# Side-chain replacements in a nanobody against a LuxR-type helix-turn-helix protein

A cysteine on a β-strand, its backbone available for pairing and helices on either side, marked the middle of this site. The target was an HTH luxR-type domain-containing protein from Gammaproteobacteria, and the binder was a 123-residue nanobody. All structures and binding effects here were predicted by computer, not measured at the bench.

Target sequence: MNVFGKDSFYICGVKAILQEIAKQRRSHSPPLDRCIYVTTGMDLAEMFSCMTQHPPHNYAIFISPERYFYILKRLYPDLTILCLPEQLTVSELRQALTVMETLQVQNAAVNNAQNLFKFTQAEQQIMRLTLRGYSIDEIASIRSVSPSTVSVQRSGLMKRTGTKSIQELCVLYSSGALNMAT

Starting nanobody: AVQLQASGGGFVQPGGSLRLSCAASGFTSSLKQMGWFRQAPGKEREFVSAIILSIGPTYYADSVKGRFTISRDNSKNTVYLQMNSLRAEDTATYYCAALDIIVLKSEGAYQYWGQGTQVTVSS

Backbone model:
């Protein structure tokens, strides 16, 4: 559990709530990225220093003045952030922590599925075109390969993913489990 | 930019129901949270409900808990507010709002606002 800030009393309170939530969630929950930054009493330079020394991975909770919420988003556009005002109830803090846990559990499941079916750039393009309704001949023309190359690649994808039809393959691909590129 | 279009307001008797819709368009892929607010004449705008789009958790003001339900469609670009057991004090202009961070109930953090839709509950 990673709680950072200058206000040791506030940090102690947040840590106690996190421990209580962990007891209620049981020990079988996956590890969570739980960087919580309490910016009370900090200027921006102190906040940057804190995050440099204690970098978040993909998720962060900020307990900050409301005027800083979009500054934090602009500075860290790749993070999924949850912002809380400094004057919040214990119930609101508990709700926020539960939301962040749910987001991380859901995204971990999606990322694990994507890792299981890692598609090459060529394969991703074939699937994107297939989903848009292009024929094998049209896909082959777009990719500058033979139609038989496209047919073999799609059949190979079905064998590798264990799907028995192109419709199943399309459903699996479009579920978001394999949609890594945009 | 993101545009929000609220609809579904109207005139209803006490105890009745209405369903509001809010459709988001434009660069909607960054949106994380949508919500509903309301403003009665002479009063400040107040929080009604919010939903976290990716995972579905919902939040309600105490005054509407058990009577109102926020939901989203499968595209996650449209949210709904089902309002049941309507009362005279629910009369207000209802606004949908959205943002690309998660803040739960904080009104001042909502970045995109729709035009209001009027809900009137009267005999």
């Amino acid at each position: 559990m990673n709680v950072f800030g200058k206000d040791s009393f506030y940090i102690c309170g947040v840590k106690a709530i996190l421990q209580e939530i962990a007891k209620q969630r049981r020990s079988h929950s996956p590890p969570l990225d739980r960087c919580i930054y309490v910016t009370t009493g900090m200027d921006l330079a102190e906040m940057f220093s804190c995050m440099t020394q204690h970098p978040p991975h993909n998720y962060a909770i900020f307990i900050s003045p409301e005027r800083y919420f979009y500054i934090l988003k602009r500075l860290y556009p790749d993070l999924t952030i949850l912002c809380l005002p400094e004057q919040l109830t214990v119930s609101e803090l508990r709700q926020a922590l539960t939301v962040m846990e749910t987001l991380q559990v859901q995204n971990a499941a999606v990322n694990n599925a994507q890792n299981l079916f890692k598609f090459t750039q060529a394969e991703q393009q074939i699937m994107r075109l297939t989903l848009r309704g292009y024929s094998i001949d049209e896909i082959a023309s777009i990719r500058s390969v033979s139609p038989s190359t496209v047919s073999v690649q799609r059949s190979g994808l079905m064998k590798r993913t264990g799907t028995k039809s192109i419709q199943e393959l399309c459903v699996l691909y479009s579920s978001g489990a394999l949609n890594m590129a945009t | 930019a993101v545009q929000l279009q609220a609809s579904g307001g109207g005139f209803v008797q006490p105890g009745g129901s209405l369903r509001l819709s809010c459709a988001a368009s434009g660069f909607t892929s960054s949106l994380k949270q949508m919500g509903w607010f309301r403003q009665a004449p002479g009063k400040e705008r107040e929080f009604v409900s919010a939903i976290i789009l990716s995972i579905g958790p919902t939040y309600y003001a105490d005054s509407v808990k058990g009577r109102f339900t926020i939901s989203r469609d499968n595209s996650k670009n449209t949210v709904y507010l089902q309002m049941n057991s309507l009362r005279a004090e629910d009369t207000a202009t209802y606004y949908c709002a959205a943002l690309d961070i998660i803040v739960l109930k904080s009104e001042g953090a909502y970045q995109y606002w729709g035009q209001g839709t009027q809900v009137t509950v009267s005999s």

Numbering is sequential along each chain and follows no antibody scheme. In the starting design, which served as the first lead, CDR3 residue Ile102 made backbone hydrogen bonds to target Ile81 and Cys83. Other CDR3 residues covered target Phe69 and Tyr70, while CDR2 lay against the target helix spanning Gln95 to Gln106.

## Leu104Arg/Ala109Lys

In CDR3, Leu104 rested on target Ala96, while Ala109 touched target Phe69 and hydrogen-bonded through its backbone to Tyr70. When Leu104Arg/Ala109Lys was introduced, the predicted complex was far weaker. No reliable binding mode emerged. Long, charged side chains probably suited these nonpolar surfaces poorly, though either replacement could have been responsible.

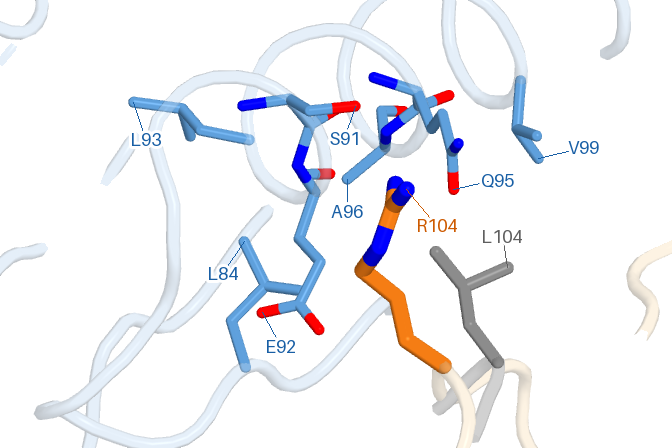
Leu104Arg laid onto the earlier pose near target Leu84, Glu92 and Ala96, with the old side chain gray, the new one orange and target residues blue. Here and below, any dashes link polar atoms that lie close in one sampled model; a bond that most other predictions lack is treated as absent in the text.

## Ile55Tyr/Gln111Tyr

Ile55 in CDR2 sat against target Thr102, Leu103 and Gln106, and Gln111 in CDR3 against target Tyr70. The mutant behaved in the model as a compromised binder. Its placement was uncertain, but an aromatic ring may have been too bulky at one or both positions.

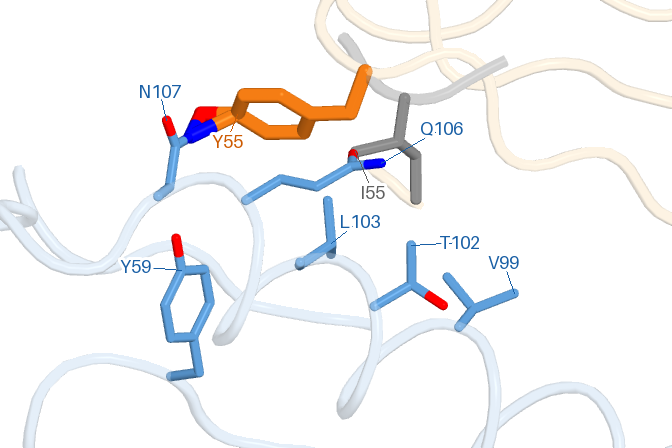
Ile55Tyr beside target Thr102, Leu103 and Gln106.

## Glu107Gln/Gly108Ser

In CDR3, Glu107 had no lasting target contact and Gly108 only grazed target Glu66. In predicted binding, the advantage went to the current lead.

Ser108 hydrogen-bonded to target Glu66, binder Lys105 gained a salt bridge to target Glu92, and binder Leu104 reached target Leu84 and Glu92. Meanwhile, CDR3 lost its packing and backbone bond with target Ile81. The contacts did not clearly explain the result; perhaps the loop benefited from glycine's flexibility.

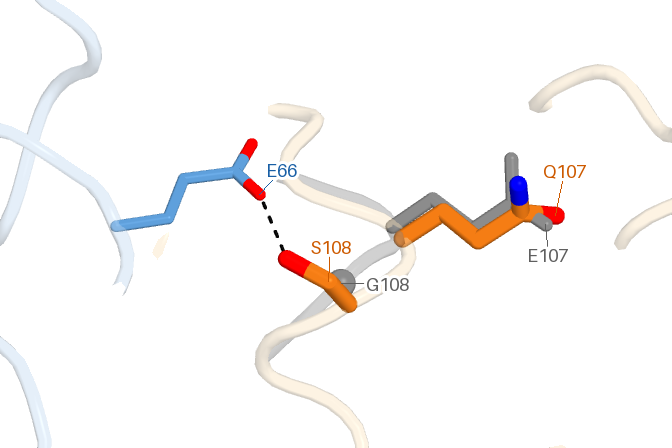
Glu107Gln/Gly108Ser near target Glu66, with the old binder laid onto the new pose.

## Ile55Thr/Gln111Ile

This mutant altered the binder's Ile55, on target Thr102, Leu103 and Gln106, and its Gln111, on target Tyr70. The calculation gave essentially unaltered binding, and the current lead stayed.

Thr55 kept only target Gln106, but binder Pro57 settled onto target Val99 and Thr102, possibly compensating. Ile111 still lay against target Tyr70. The target Ile81 contacts disappeared here too, suggesting that they were dispensable.

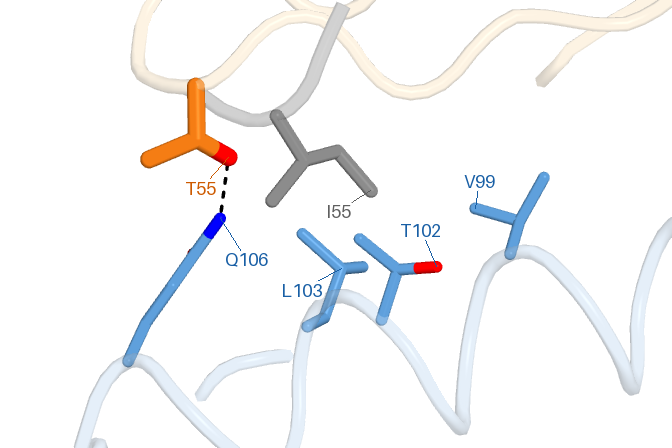
Ile55Thr with target Val99, Thr102, Leu103 and Gln106.

## Ser54Arg/Ile101Val

Ser54 in CDR2 skimmed target Leu103 and Gln106, whereas Ile101 in CDR3 nestled among target Phe69, Tyr70, Lys73 and Ile81. Predicted binding after these replacements was much weaker, with no dependable pose. Valine may have underfilled that pocket, or arginine may have crowded the target helix.

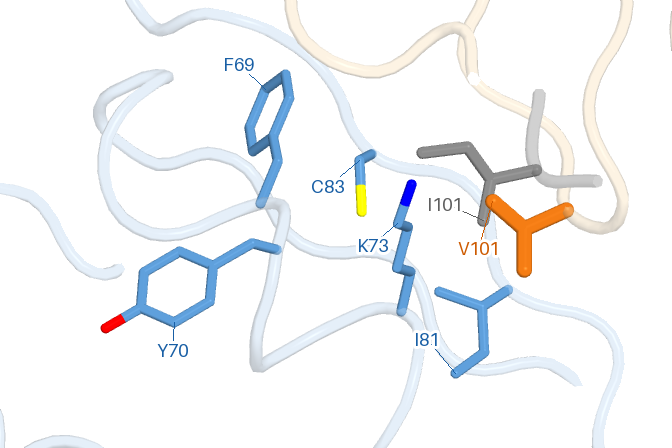
Ile101Val among target Phe69, Tyr70, Lys73 and Ile81.

## Asp100Gln/Gly108Lys

Both CDR3 residues made only glancing contact, Asp100 with target Tyr70 and Lys73, and Gly108 with target Glu66. With Asp100Gln/Gly108Lys in place, the modelled complex was weaker, and its geometry was unresolved. Removing a negative charge near target Lys73 could have hurt, as could giving up the glycine.

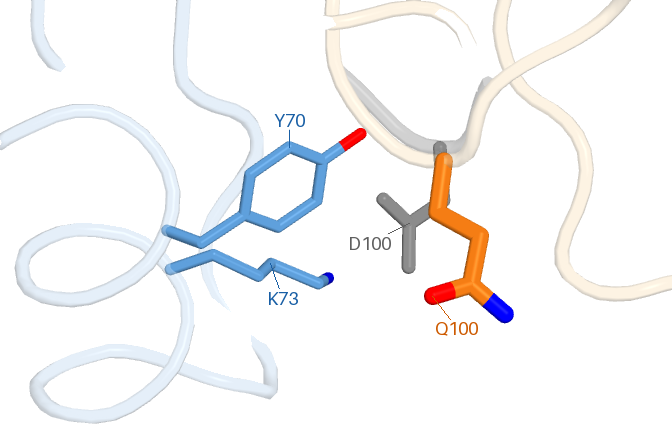
Asp100Gln next to target Tyr70 and Lys73.

## Ile52Phe/Leu99Phe

Ile52 in CDR2 brushed target Val99, and Leu99 in CDR3 brushed target Tyr70. This mutant was predicted to be a severely compromised binder and could not be placed with confidence. Light contact need not mean spare room: the rings may have collided with the target or distorted the nanobody's own loops.

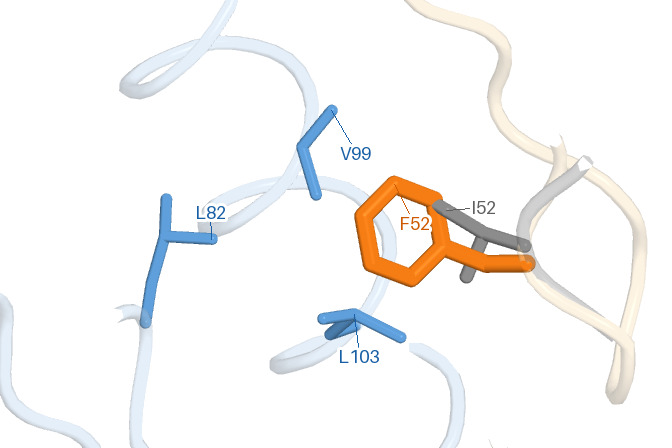
Ile52Phe near target Leu82, Val99 and Leu103.

## Ile101Leu/Glu107Gln

Binder Ile101 occupied the pocket formed by target Phe69, Tyr70, Lys73 and Ile81, while binder Glu107 had no steady partner. Against the current lead, the predicted advantage went to the mutant, and both replacements were carried forward.

Leu101 kept those contacts and also reached target Cys83. Binder Asp100 gained a salt bridge to target Lys73, and binder Pro57 and Leu104 met target Thr102 and Leu84, respectively, although the backbone bond to target Ile81 was lost. Gln107 scarcely reached target Glu66. Leucine, branching farther from the backbone, plausibly fitted the pocket better, but it was not tested alone.

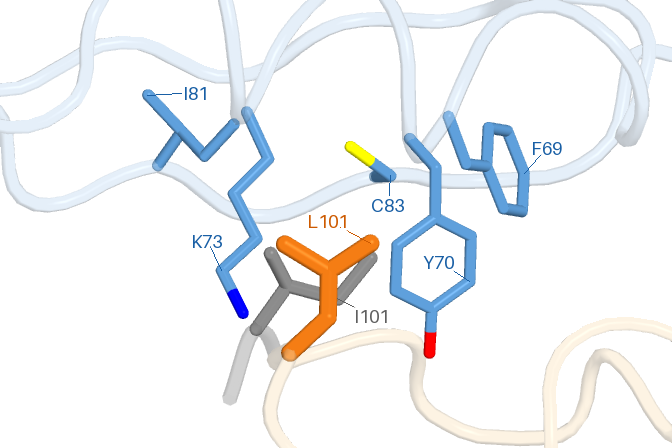
Ile101Leu among target Phe69, Tyr70, Lys73, Ile81 and Cys83.

## Ile52Leu/Gln111Ser

In the current lead, Ile52 lightly touched target Val99 and Leu103, and Gln111 leaned on target Tyr70. The computed result was weaker binding.

Yet Leu52 pressed more fully against the same target residues, and Ser111 hydrogen-bonded to target Tyr70. Elsewhere the binder gained contacts with target Glu92 and Pro85, but its Leu104 left target Leu84. The gains may not have repaid the lost packing on target Tyr70 and Leu84.

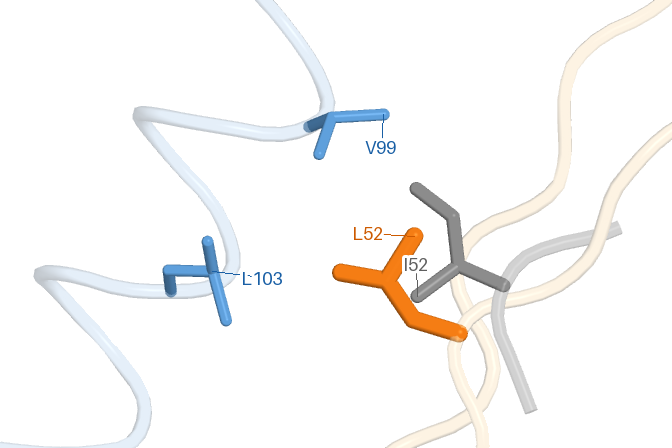
Ile52Leu beside target Val99 and Leu103.

## Asp100Tyr/Ala109Thr

Binder Asp100 now hydrogen-bonded to target Tyr70 and held target Lys73 by a salt bridge and a backbone hydrogen bond. Binder Ala109 lay against target Phe69, its backbone bonded to target Tyr70. Binding after Asp100Tyr/Ala109Thr was predicted to be far weaker, and no convincing arrangement was found. Tyrosine could not supply the salt bridge, and branched threonine may have needed more room than alanine's niche offered.

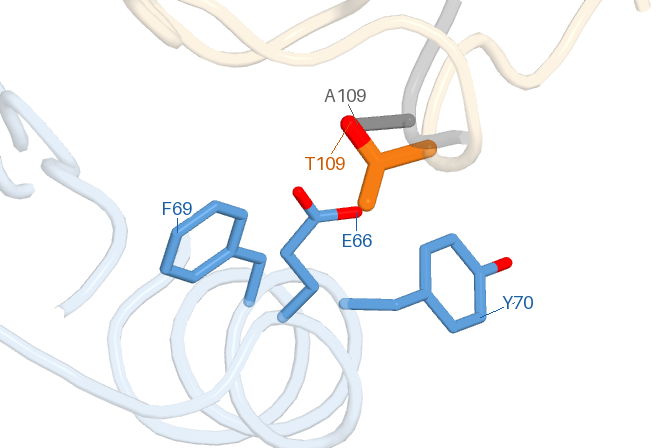
Ala109Thr near target Glu66, Phe69 and Tyr70.

## Ile55Val/Ile102Met

Binder Ile55 still touched target Thr102, Leu103 and Gln106, while binder Ile102 sat on target Leu82 and paired with the backbone of target Cys83. When Ile55Val/Ile102Met was introduced, the predicted complex was tighter, making this the current lead.

Met102 preserved the strand contacts and extended to target Leu103, while Val55 kept target Leu103 and Gln106. Methionine's longer, flexible chain probably helped by bridging strand and helix, though valine's share could not be separated.

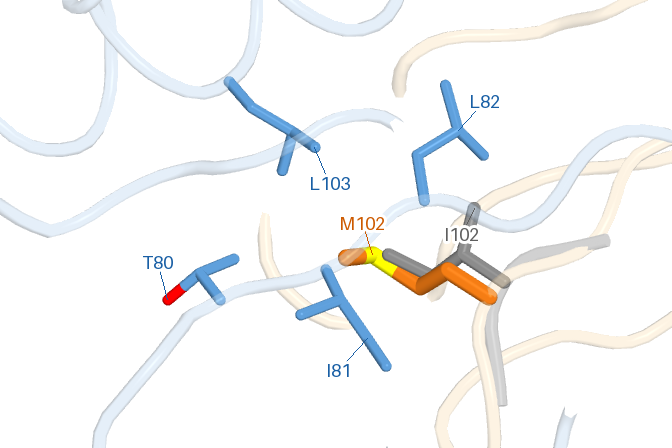
Ile102Met with target Thr80, Ile81, Leu82 and Leu103.

## Leu104Val/Lys105Gly

In CDR3, Leu104 touched target Leu84 and Ala96, and Lys105 lay along target Pro85 and Glu92, forming a salt bridge with the latter. The mutant behaved as an improved binder in the prediction and became the current lead.

The pose shifted. Val104 contacted target Leu82, Leu84, Glu92 and Ala96 and made its own backbone bond to target Cys83. Binder Met102 and CDR1 residue Lys32 reached target Val110. The salt bridge went, as did binder Leu101's contact with target Cys83 and a backbone bond from binder Gly108 to target Glu66. Strand-favoring valine, with a flexible glycine beside it, may have let CDR3 pair more closely with the target strand.

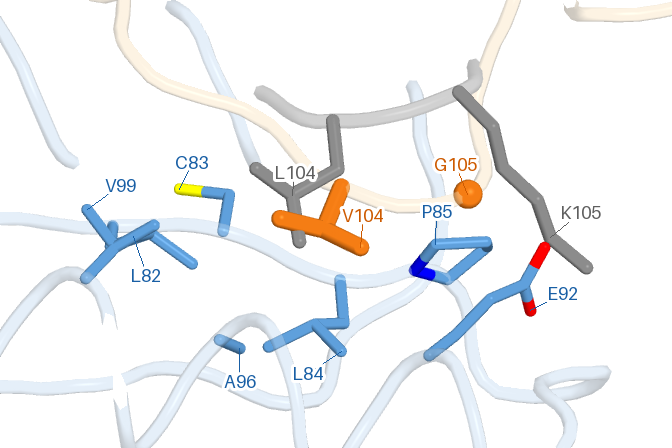
Leu104Val/Lys105Gly near target Leu82, Cys83, Leu84, Pro85, Glu92 and Ala96.

## Lys32Ser/Val104Met

Binder Lys32 touched target Val110, and binder Val104 sat among target Leu82, Leu84, Glu92 and Ala96. In predicted binding, the current lead held a large advantage over this mutant.

The pose moved again. Met104 retained only target Leu84 and lost the backbone bond to target Cys83, Ser32 found no stable partner, and other contacts with target Glu66, Phe69 and Gln95 fell away. Methionine was probably too long for this spot, though losing the lysine may also have mattered.

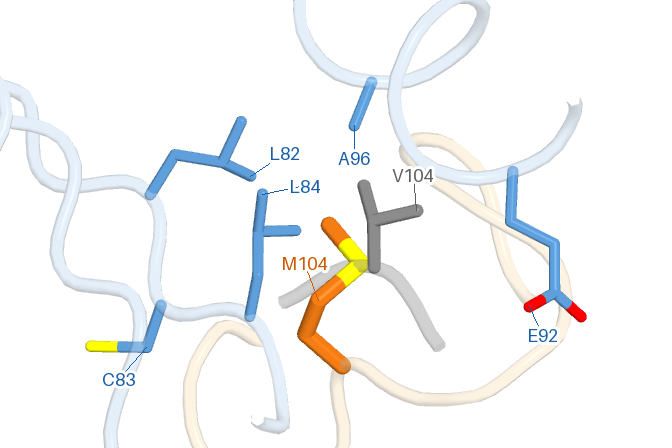
Val104Met among target Leu82, Cys83, Leu84, Glu92 and Ala96.

## Val55Trp/Tyr59Asn

In CDR2, Val55 rested on target Leu103 and Tyr59 on target Gln95. Much weaker binding was computed for this pair, without a trustworthy pose. Tryptophan, like tyrosine earlier, may have been too large at position 55, while asparagine removed an aromatic surface that had faced the helix.

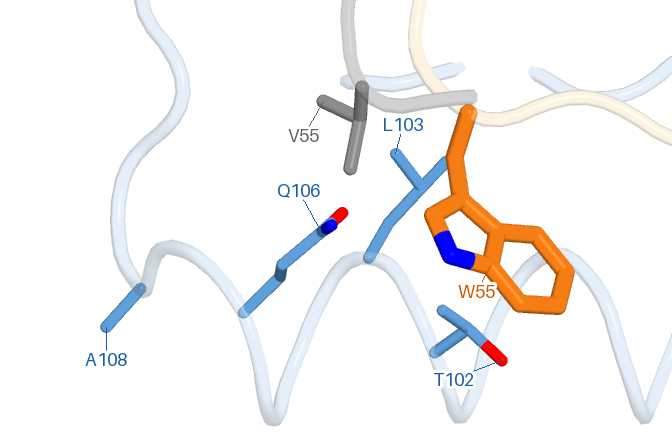
Val55Trp near target Thr102, Leu103, Gln106 and Ala108.

## Leu101Ile/Gly105Val

Binder Leu101 filled the pocket of target Phe69, Tyr70, Lys73 and Ile81, and binder Gly105 just grazed target Pro85 and Glu92. Predicted binding after Leu101Ile/Gly105Val was far weaker.

Ile101 kept only target Lys73, binder Asp100 lost its backbone bond to that lysine, and Val105 hardly met target Pro85. Since isoleucine had reached the whole pocket in the starting design, its poor fit here may have reflected the shifted pose or a loop stiffened by Val105.

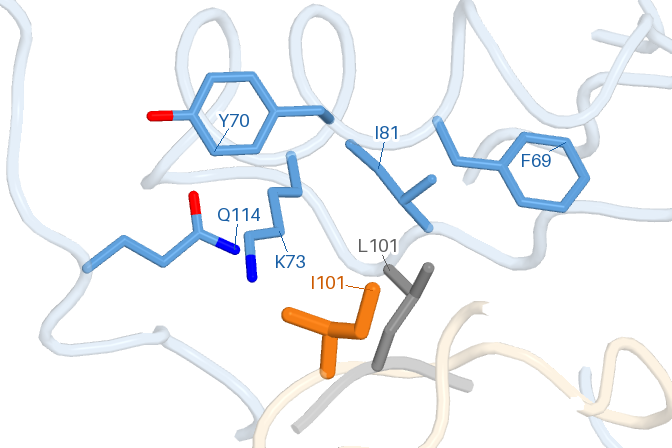
Leu101Ile with target Phe69, Tyr70, Lys73 and Ile81.

## The resulting nanobody

The best design overall came from the Leu104Val/Lys105Gly step and carried Ile55Val/Ile101Leu/Ile102Met/Leu104Val/Lys105Gly/Glu107Gln. It was predicted to bind far better than the start, with a confidently modelled interface.

Final sequence: AVQLQASGGGFVQPGGSLRLSCAASGFTSSLKQMGWFRQAPGKEREFVSAIILSVGPTYYADSVKGRFTISRDNSKNTVYLQMNSLRAEDTATYYCAALDLMVVGSQGAYQYWGQGTQVTVSS

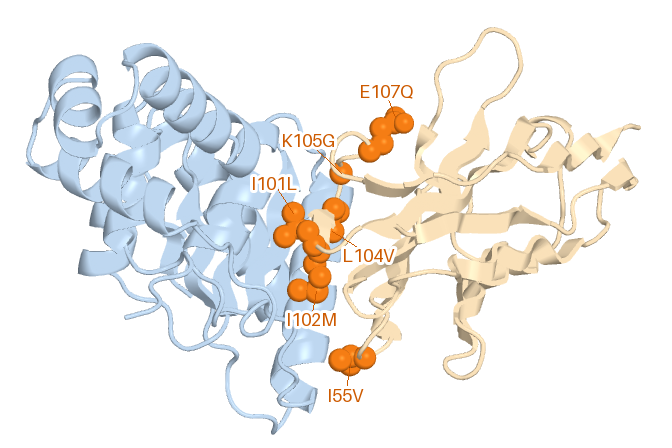
The final complex, with the target pale blue, the binder pale orange and side chains that differ from the start as orange spheres.

## What this target wants from a binder

The predictions favored a CDR3 that paired with the backbone of target Cys83 through binder positions 102 and 104, with hydrophobic side chains sized to their surroundings. That meant leucine at 101 against target Phe69, Tyr70, Lys73 and Ile81, methionine at 102 spanning target Leu82 and Leu103, and compact valine at 104 followed by glycine. Around this core, they favored aspartate at 100 opposite target Lys73, glycine at 108, alanine at 109 on target Phe69, and a medium-sized residue at 111 on target Tyr70. In CDR2, Ile52, a modest side chain at 55, Pro57 and Tyr59 covered the target helix.

Mutants fared worse in the predictions when they carried aromatics at binder positions 52, 55, 99 or 100, long side chains at 104, or larger residues at 108 or 109. Added hydrogen bonds and salt bridges did not guarantee a gain. Because every mutant changed two residues, each single-position preference remains an inference.